# Reshaping a minibinder against Immunity protein 42

The target was Immunity protein 42 from Actinomycetes, possibly a single domain of it.

Target sequence: MTQRFGDRARFCVEIGEITPPSMRTVDLWAGGKWLTTDDNTVFLPVFINFLRSTAAQVDRRDVSPCPFPERSPEEIFRLLYADDETDFREQFWLLHWGETVDNVTSYVYLDGDDLVIVFSFWRADRPIPEDLGKVFVARIPPDEFVVVLEQAADLLDQTTGVF

Starting minibinder: MSEFEELLERALELLREQIQEYRQRKRGRSNSKSIALEALQSVYKRLRKEHPDIDDEEIDEVFLAAYRLIQRAASRR

Computed backbone of the complex, before any changes:
């Protein structure tokens, strides 16, 4: 029923049921946390574009390096989140995937051989209320992240047949 | 004929409004193509939710046309 690409403890895309011909359910996981709790339905042509564009960006290593090498990932999140006076934090926005991930504040940077995703949940209606206010961290090799996104995009392309 | 054009016109109006909202929230590194695609997905889902009886093929055709326009505009840059 659900096809899974990747590892929930790192980064994972799960492809679910088709809902009318241009939509499908997609669940995203990072660091053992379910991201798409608010809205897990995607408009296929747009979402496939998101997956492939992000994969290409990471494949060419167009991702900013760690901004504060002496700080923990949680400290980095809090420093970036607190800086609402400049646009410095915006270079760490990788997941431009629309409202399916708008319930998550995330920053992504390269740290050695890892893509590091630091994130938090800000909406009070999250069905897992113990997550609110906490910072979570996922680490995944960039090449593995690219494979996960491209495999998910390939499956979605097979099932649409239009794009 | 006029029904498709009315739906397209309504969809484009909502898309313009959603893009404006996203630009106010997502200053800086987000590019125009990314913002437009995010807005397109949001408007698609909103219209389907608000108008559950809308013809699936008609709304999909409208939004695929809009998607292609966004892709063409991005390619010229």
């Amino acid at each position: 029923m659900t096809q899974r690409f990747g590892d929930r403890a790192r980064f994972c895309v799960e492809i679910g049921e088709i809902t009318p011909p241009s939509m499908r359910t997609v669940d995203l996981w990072a660091g053992g946390k379910w991201l798409t709790t608010d809205d897990n339905t995607v408009f296929l042509p747009v979402f496939i574009n998101f997956l492939r564009s992000t994969a290409a960006q990471v494949d060419r290593r167009d991702v900013s390096p760690c901004p504060f090498p002496e700080r923990s990932p949680e400290e980095i999140f809090r420093l970036l989140y607190a800086d609402d006076e400049t646009d410095f934090r915006e270079q760490f926005w990788l997941l431009h995937w629309g409202e399916t991930v708008d319930n998550v504040t995330s920053y992504v940077y390269l740290d050695g051989d890892d893509l590091v995703i630091v994130f938090s949940f800000w909406r009070a209606d999250r069905p897992i209320p113990e997550d609110l206010g906490k910072v979570f961290v996922a680490r995944i090799p960039p090449d593995e992240f690219v494979v996960v996104l491209e495999q998910a995009a390939d499956l979605l392309d097979q099932t649409t047949g239009v794009f | 004929m006029s029904e498709f054009e009315e739906l397209l016109e309504r969809a484009l109006e909502l898309l313009r409004e959603q893009i404006q909202e996203y630009r106010q929230r997502k200053r800086g590194r987000s590019n125009s193509k990314s913002i437009a695609l995010e807005a397109l997905q949001s408007v698609y889902k909103r219209l389907r939710k608000e108008h559950p009886d809308i013809d699936d093929e008609e709304i999909d055709e409208v939004f695929l046309a809009a998607y292609r326009l966004i892709q063409r505009a991005a390619s010229r840059r």

All structures here were computed, and every statement about binding comes from a prediction, not a measurement.

## Helix 2 and the contacts around it

With Lys45→Asp in helix 2, the binder was predicted to hold the target far more loosely than the starting design did. Lys45 had made a salt bridge with the target's Asp39 and a hydrogen bond to the backbone of its Thr41. The variant had no reliable bound structure, but a carboxylate here would probably repel Asp39 and could not donate that hydrogen bond. The starting sequence remained the working design.

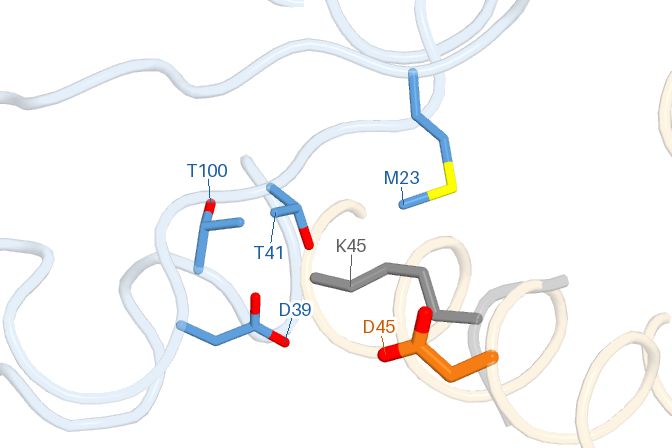
Lys45→Asp laid onto the earlier pose near target Met23, Asp39, Thr41 and Thr100, with the old side chain gray, the new one orange and target residues blue. Each close-up shows one of several predicted models, with close polar atoms joined by dashes; the text goes by what most predictions agree on, which may be fewer bonds.

The call for Arg29→Tyr with Asp60→Gln was that predicted binding went down. In the binder's loop, Arg29 had rested against target Glu90 and Gln91, whereas tyrosine lay against His96. In helix 3, Gln60 touched target Pro20 and Ser22, hydrogen-bonding to the serine's backbone instead of its side chain. Either change could have been responsible, and neither was kept.

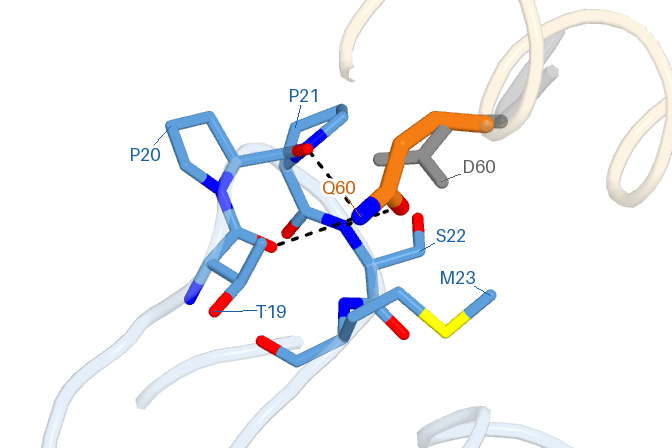
Asp60→Gln near target Thr19 through Met23, with the old binder laid onto the new pose.

Computationally, the binder carrying Gln41→Asn and Arg48→Lys compared unfavorably with the working design. Asn41 kept the hydrogen bond to the target's Phe43 backbone and added one to Thr100, but lost glutamine's packing against Phe43 and Val46. Lys48 gave up arginine's contact with target Pro20. Both helix 2 replacements may have been too short to cover the same surface, and the pair was dropped.

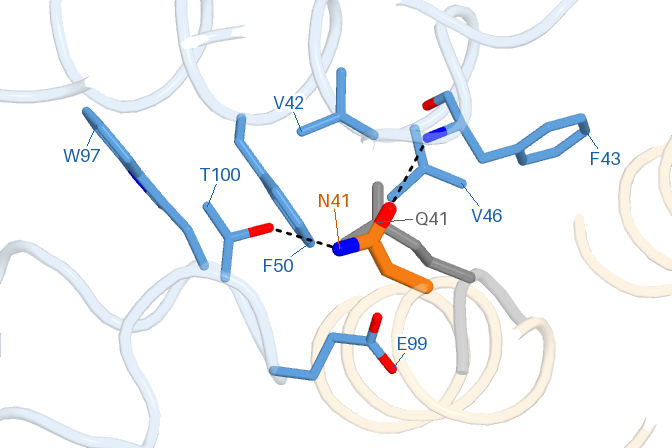
Gln41→Asn with target Val42, Phe43, Val46, Phe50, Glu99 and Thr100.

## Helix 3 and the target's Ser22 and Phe43

For Asp60→Asn alone, predicted binding was lower, even though asparagine still hydrogen-bonded to target Ser22. A carboxylate is generally a stronger acceptor than an amide, which might explain why aspartate stayed ahead. Elsewhere, the binder's Gln41 lost its packing on Phe43 and Val46, and its Ser42 lost a hydrogen bond to Glu99, so the cause need not have been local.

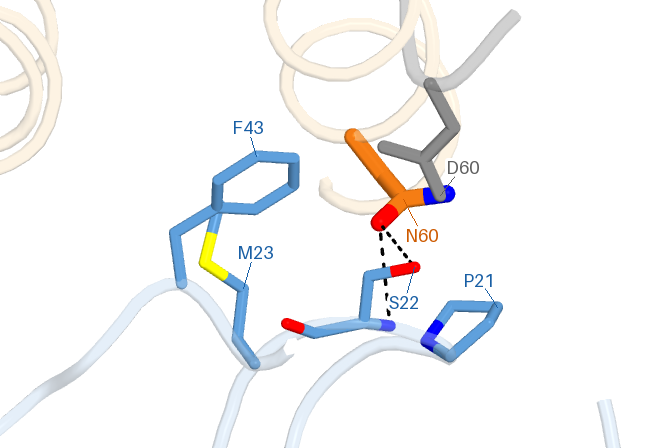
Asp60→Asn with target Pro21, Ser22, Met23 and Phe43.

The complex bearing Phe63→Ile was predicted to be looser than that of the working design. Both side chains touched the target's Phe43, but a smaller, branched one probably covered that ring less well. The binder's Leu37 also came away from target Asn49 and Phe50. Phe63 was retained.

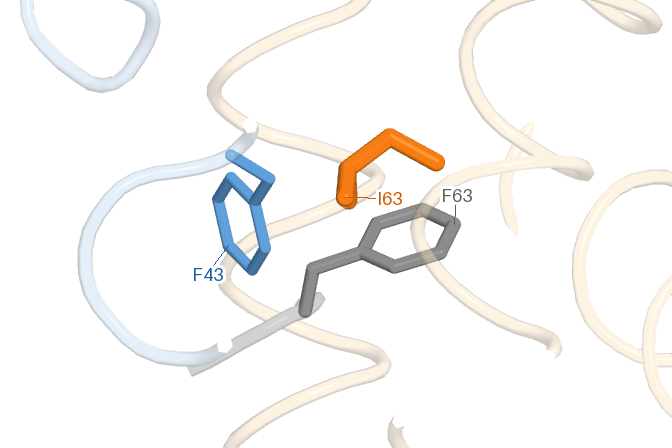
Phe63→Ile beside target Phe43.

In the variant combining Glu38→Ile and Phe63→Val, predicted recognition of the target was poorer. Ile38, in helix 2, kept glutamate's contact with target Phe50 but not with Gly98. Val63 still reached Phe43, while the binder's Tyr44 no longer did. This fitted a preference for a larger residue at 63, though the two changes could not be separated. Both were discarded.

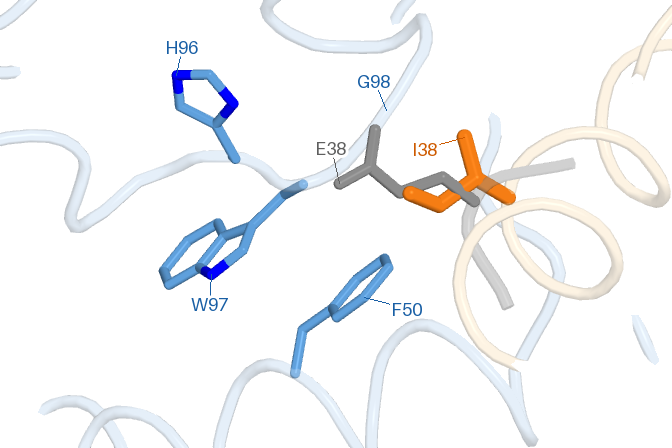
Glu38→Ile with target Phe50, His96, Trp97 and Gly98.

## The target's strands and proline loop, and the binder's loop

Once Tyr44→Phe was introduced in helix 2, the binder was predicted to grip the target more tightly. Tyrosine had packed against target Met23 and Phe43. Without the hydroxyl, the ring also reached Thr41 and Val42, and the whole binder shifted. Its Tyr22, Lys26 and Arg27 gained hydrogen bonds to target Asp102, His96 and the Asp84 backbone, respectively, while its Arg29 left Glu90 and Gln91. The benefit may therefore have come from the new seating as much as from the ring itself. This became the working design.

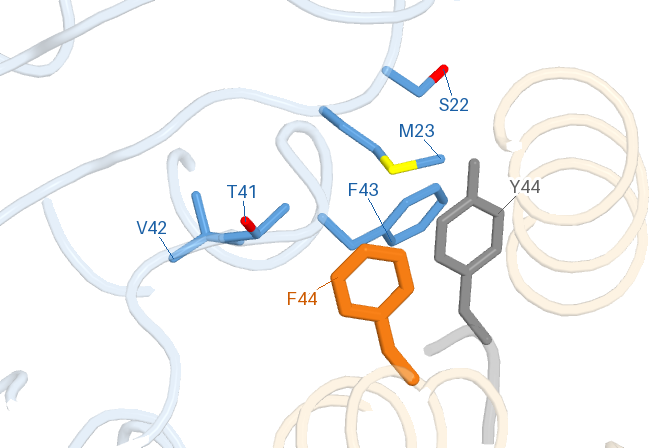
Tyr44→Phe with target Ser22, Met23, Thr41, Val42 and Phe43.

The call for Gly28→Glu, in the binder's loop, was that predicted binding stayed about flat. The hydrogen bond to target Glu90 came from the residue's backbone and survived. The new side chain packed against Glu90 but also brought like charges together, and these effects may have cancelled. Glycine stayed.

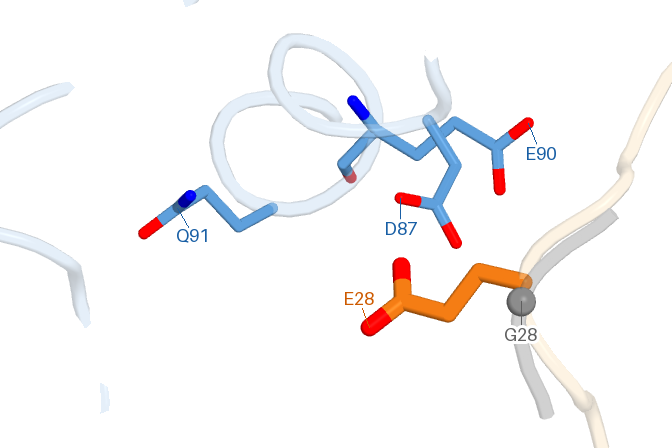
Gly28→Glu with target Asp87, Glu90 and Gln91.

Computationally, the binder carrying Glu57→Tyr and Glu58→Leu in helix 3 bound better than the working design. Glu57 had only grazed target Pro20, whereas tyrosine lay against both Pro20 and Pro21. Aromatic rings stack well on prolines, making this a plausible explanation. Position 58 had no lasting target contact before or after, but leucine could have helped indirectly, perhaps by stabilizing the helix. Both changes were carried forward.

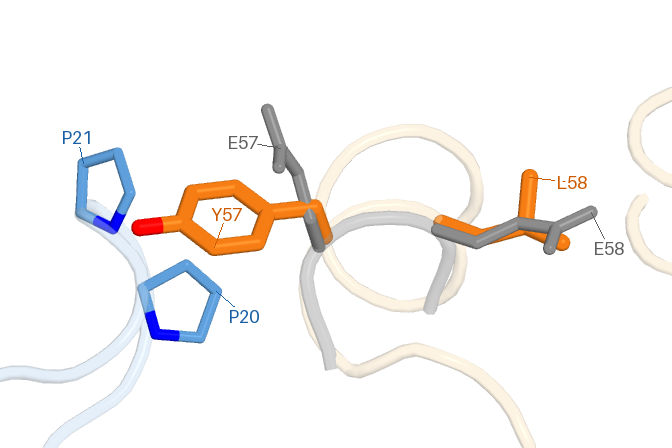
Glu57→Tyr and Glu58→Leu with target Pro20 and Pro21.

## Helix 2, its neighbors and the target's acidic residues

For Arg27→Ile with Leu40→Ala, predicted binding was much lower. The loop's Arg27 had formed a salt bridge with target Glu90 and hydrogen-bonded to the Thr86 backbone, while isoleucine merely brushed Glu90 and Trp93. In helix 2, Leu40 had covered target Phe43 and Val46, but alanine reached only Val46. Losing a charge pair and hydrophobic packing together probably accounted for the drop, and the variant was set aside.

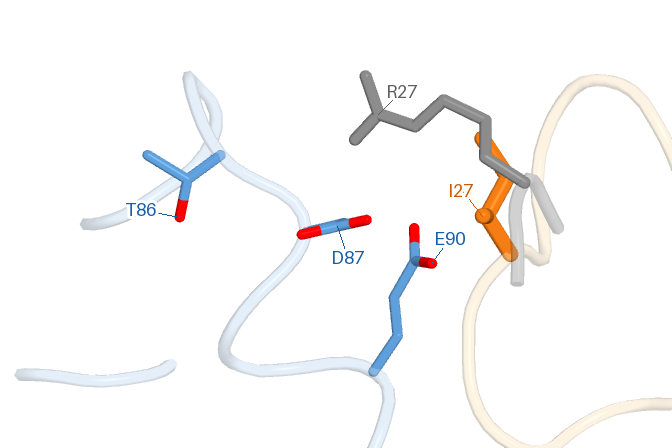
Arg27→Ile with target Thr86, Asp87 and Glu90.

The complex bearing Ser42→Ala and Tyr57→Asp was predicted to be far looser than that of the working design. Ala42 still touched target Glu99 but lacked the hydroxyl that had bonded to its backbone. Asp57 no longer reached the target's Pro20 and Pro21. Either loss could have mattered, and neither change was kept.

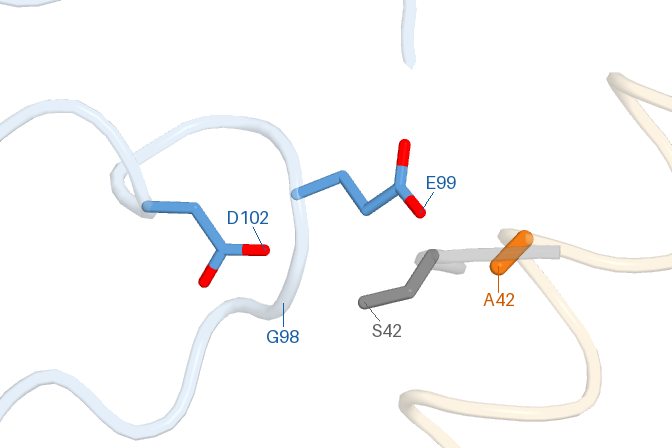
Ser42→Ala with target Gly98, Glu99 and Asp102.

In the variant with Lys26→Arg and Arg48→Pro, predicted recognition was poorer. Arg26, in helix 1, still leaned on target Trp93 but lost lysine's hydrogen bond to His96. In the working design, Arg48 formed a salt bridge with target Asp39 and touched Thr41. Proline did neither and may also have distorted helix 2. The working design stood.

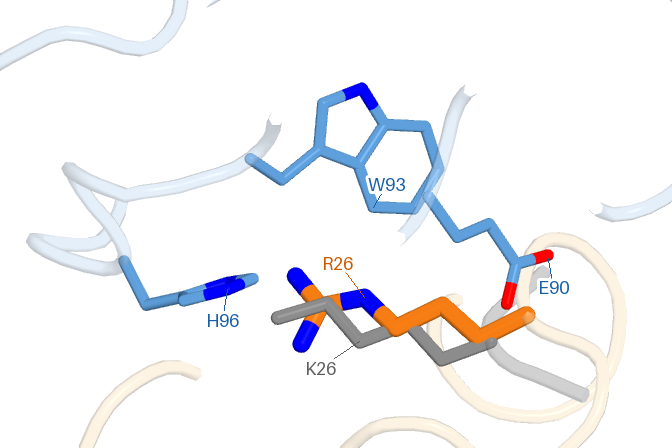
Lys26→Arg with target Glu90, Trp93 and His96.

Once Arg48→His and Ile59→Met were introduced, the binder was predicted to hold on much more loosely. Histidine, shorter and mostly neutral, lost the contacts with target Asp39 and Thr41. In helix 3, Ile59 had packed against target Met23, which methionine hardly reached. The contacts did not establish why this pair cost so much, and it was dropped.

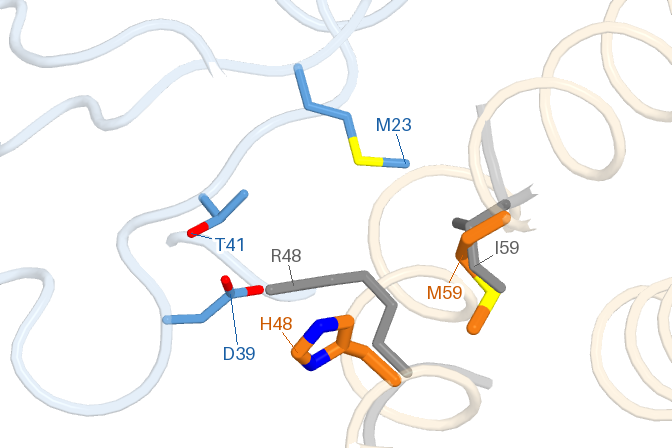
Arg48→His and Ile59→Met with target Met23, Asp39 and Thr41.

The call for Glu38→Asn with Lys45→Arg was that predicted binding went sharply down. Asn38 removed a negative charge near target Asp102, traded contact with His96 for Phe50, and hydrogen-bonded to the Gly98 backbone, all of which looked harmless. Arg45 stayed against target Asp39 and Glu99 but lost lysine's hydrogen bonds to the Asp39 backbone and Thr100. This suggested that positive charge alone was not enough at 45, although Asn38 may have shared the blame. Neither was adopted.

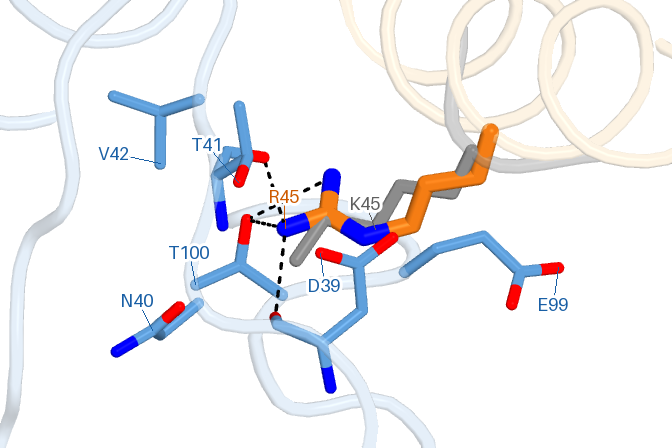
Lys45→Arg with target Asp39, Asn40, Thr41, Val42, Glu99 and Thr100.

## The target's prolines and Phe43

Computationally, the binder carrying Tyr57→Glu and Phe63→His bound far less well than the working design. Glu57 lost the contacts with target Pro20 and Pro21. His63 still touched Phe43, though with a smaller, more polar ring. Both changes probably weakened hydrophobic packing, and the working design kept its residues.

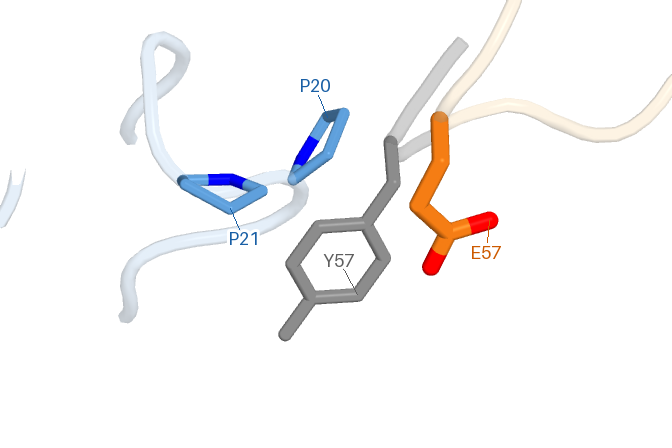
Tyr57→Glu with target Pro20 and Pro21.

For Phe44→Tyr with Asp56→Pro, predicted binding was higher. The restored Tyr44 touched target Met23 and Phe43, giving up Thr41 and Val42. At the start of helix 3, Asp56 had lain against target Pro20, while proline only skimmed Pro21. The binder shifted again: its Leu37 and Glu38 regained target Phe50, and its Ser30 bonded to His96 as Lys26 let go.

The changed residues' own contacts did not explain the gain. Proline can stabilize a helix's first turn, but it was never tested alone. Since each direction of the swap at 44 featured in an improvement, the better ring probably depended on its surroundings and the pose. Both changes were kept.

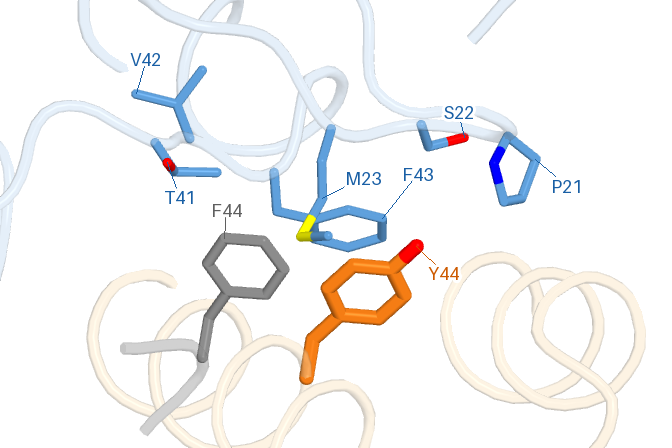
Phe44→Tyr with target Pro21, Ser22, Met23, Thr41, Val42 and Phe43.

## What this target wants from a binder

That last variant was the best overall, with a confidently modelled interface and far better predicted binding than the start. Its net changes were Asp56→Pro, Glu57→Tyr and Glu58→Leu.

Final sequence: MSEFEELLERALELLREQIQEYRQRKRGRSNSKSIALEALQSVYKRLRKEHPDIDPYLIDEVFLAAYRLIQRAASRR

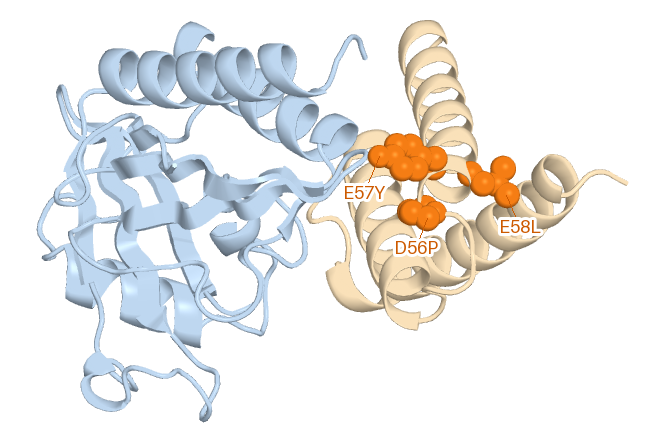
The final complex, with the target pale blue, the binder pale orange and side chains that differ from the start as orange spheres.

The predictions favored broad coverage of the target's Phe43 and the hydrophobic surface beside it. On the binder, that meant Phe63, either aromatic ring at 44, and Gln41, which both packed and bonded to the Phe43 backbone. Leu37, Leu64 and Tyr67 extended the coverage over target Pro45, Val46 and Phe50, though they were never varied. Tyr57 appeared to suit the target's proline loop, but it was only ever changed alongside another residue.

Around that core, the predictions favored Lys45 facing target Asp39, Asp60 bonding to Ser22, Ser42 bonding to Glu99, and the long reach of Arg48. Of these, only positions 45 and 60 were tested alone. Contacts from the binder's loop and helix 1 varied with the pose, making them less dependable guides.

The clearest thing to avoid was an acid at binder position 45. Predicted binding also fell with amides at 60 or smaller residues at 63, and in paired changes that put an acid at 57, replaced Arg48, or removed Arg27 and Leu40 together.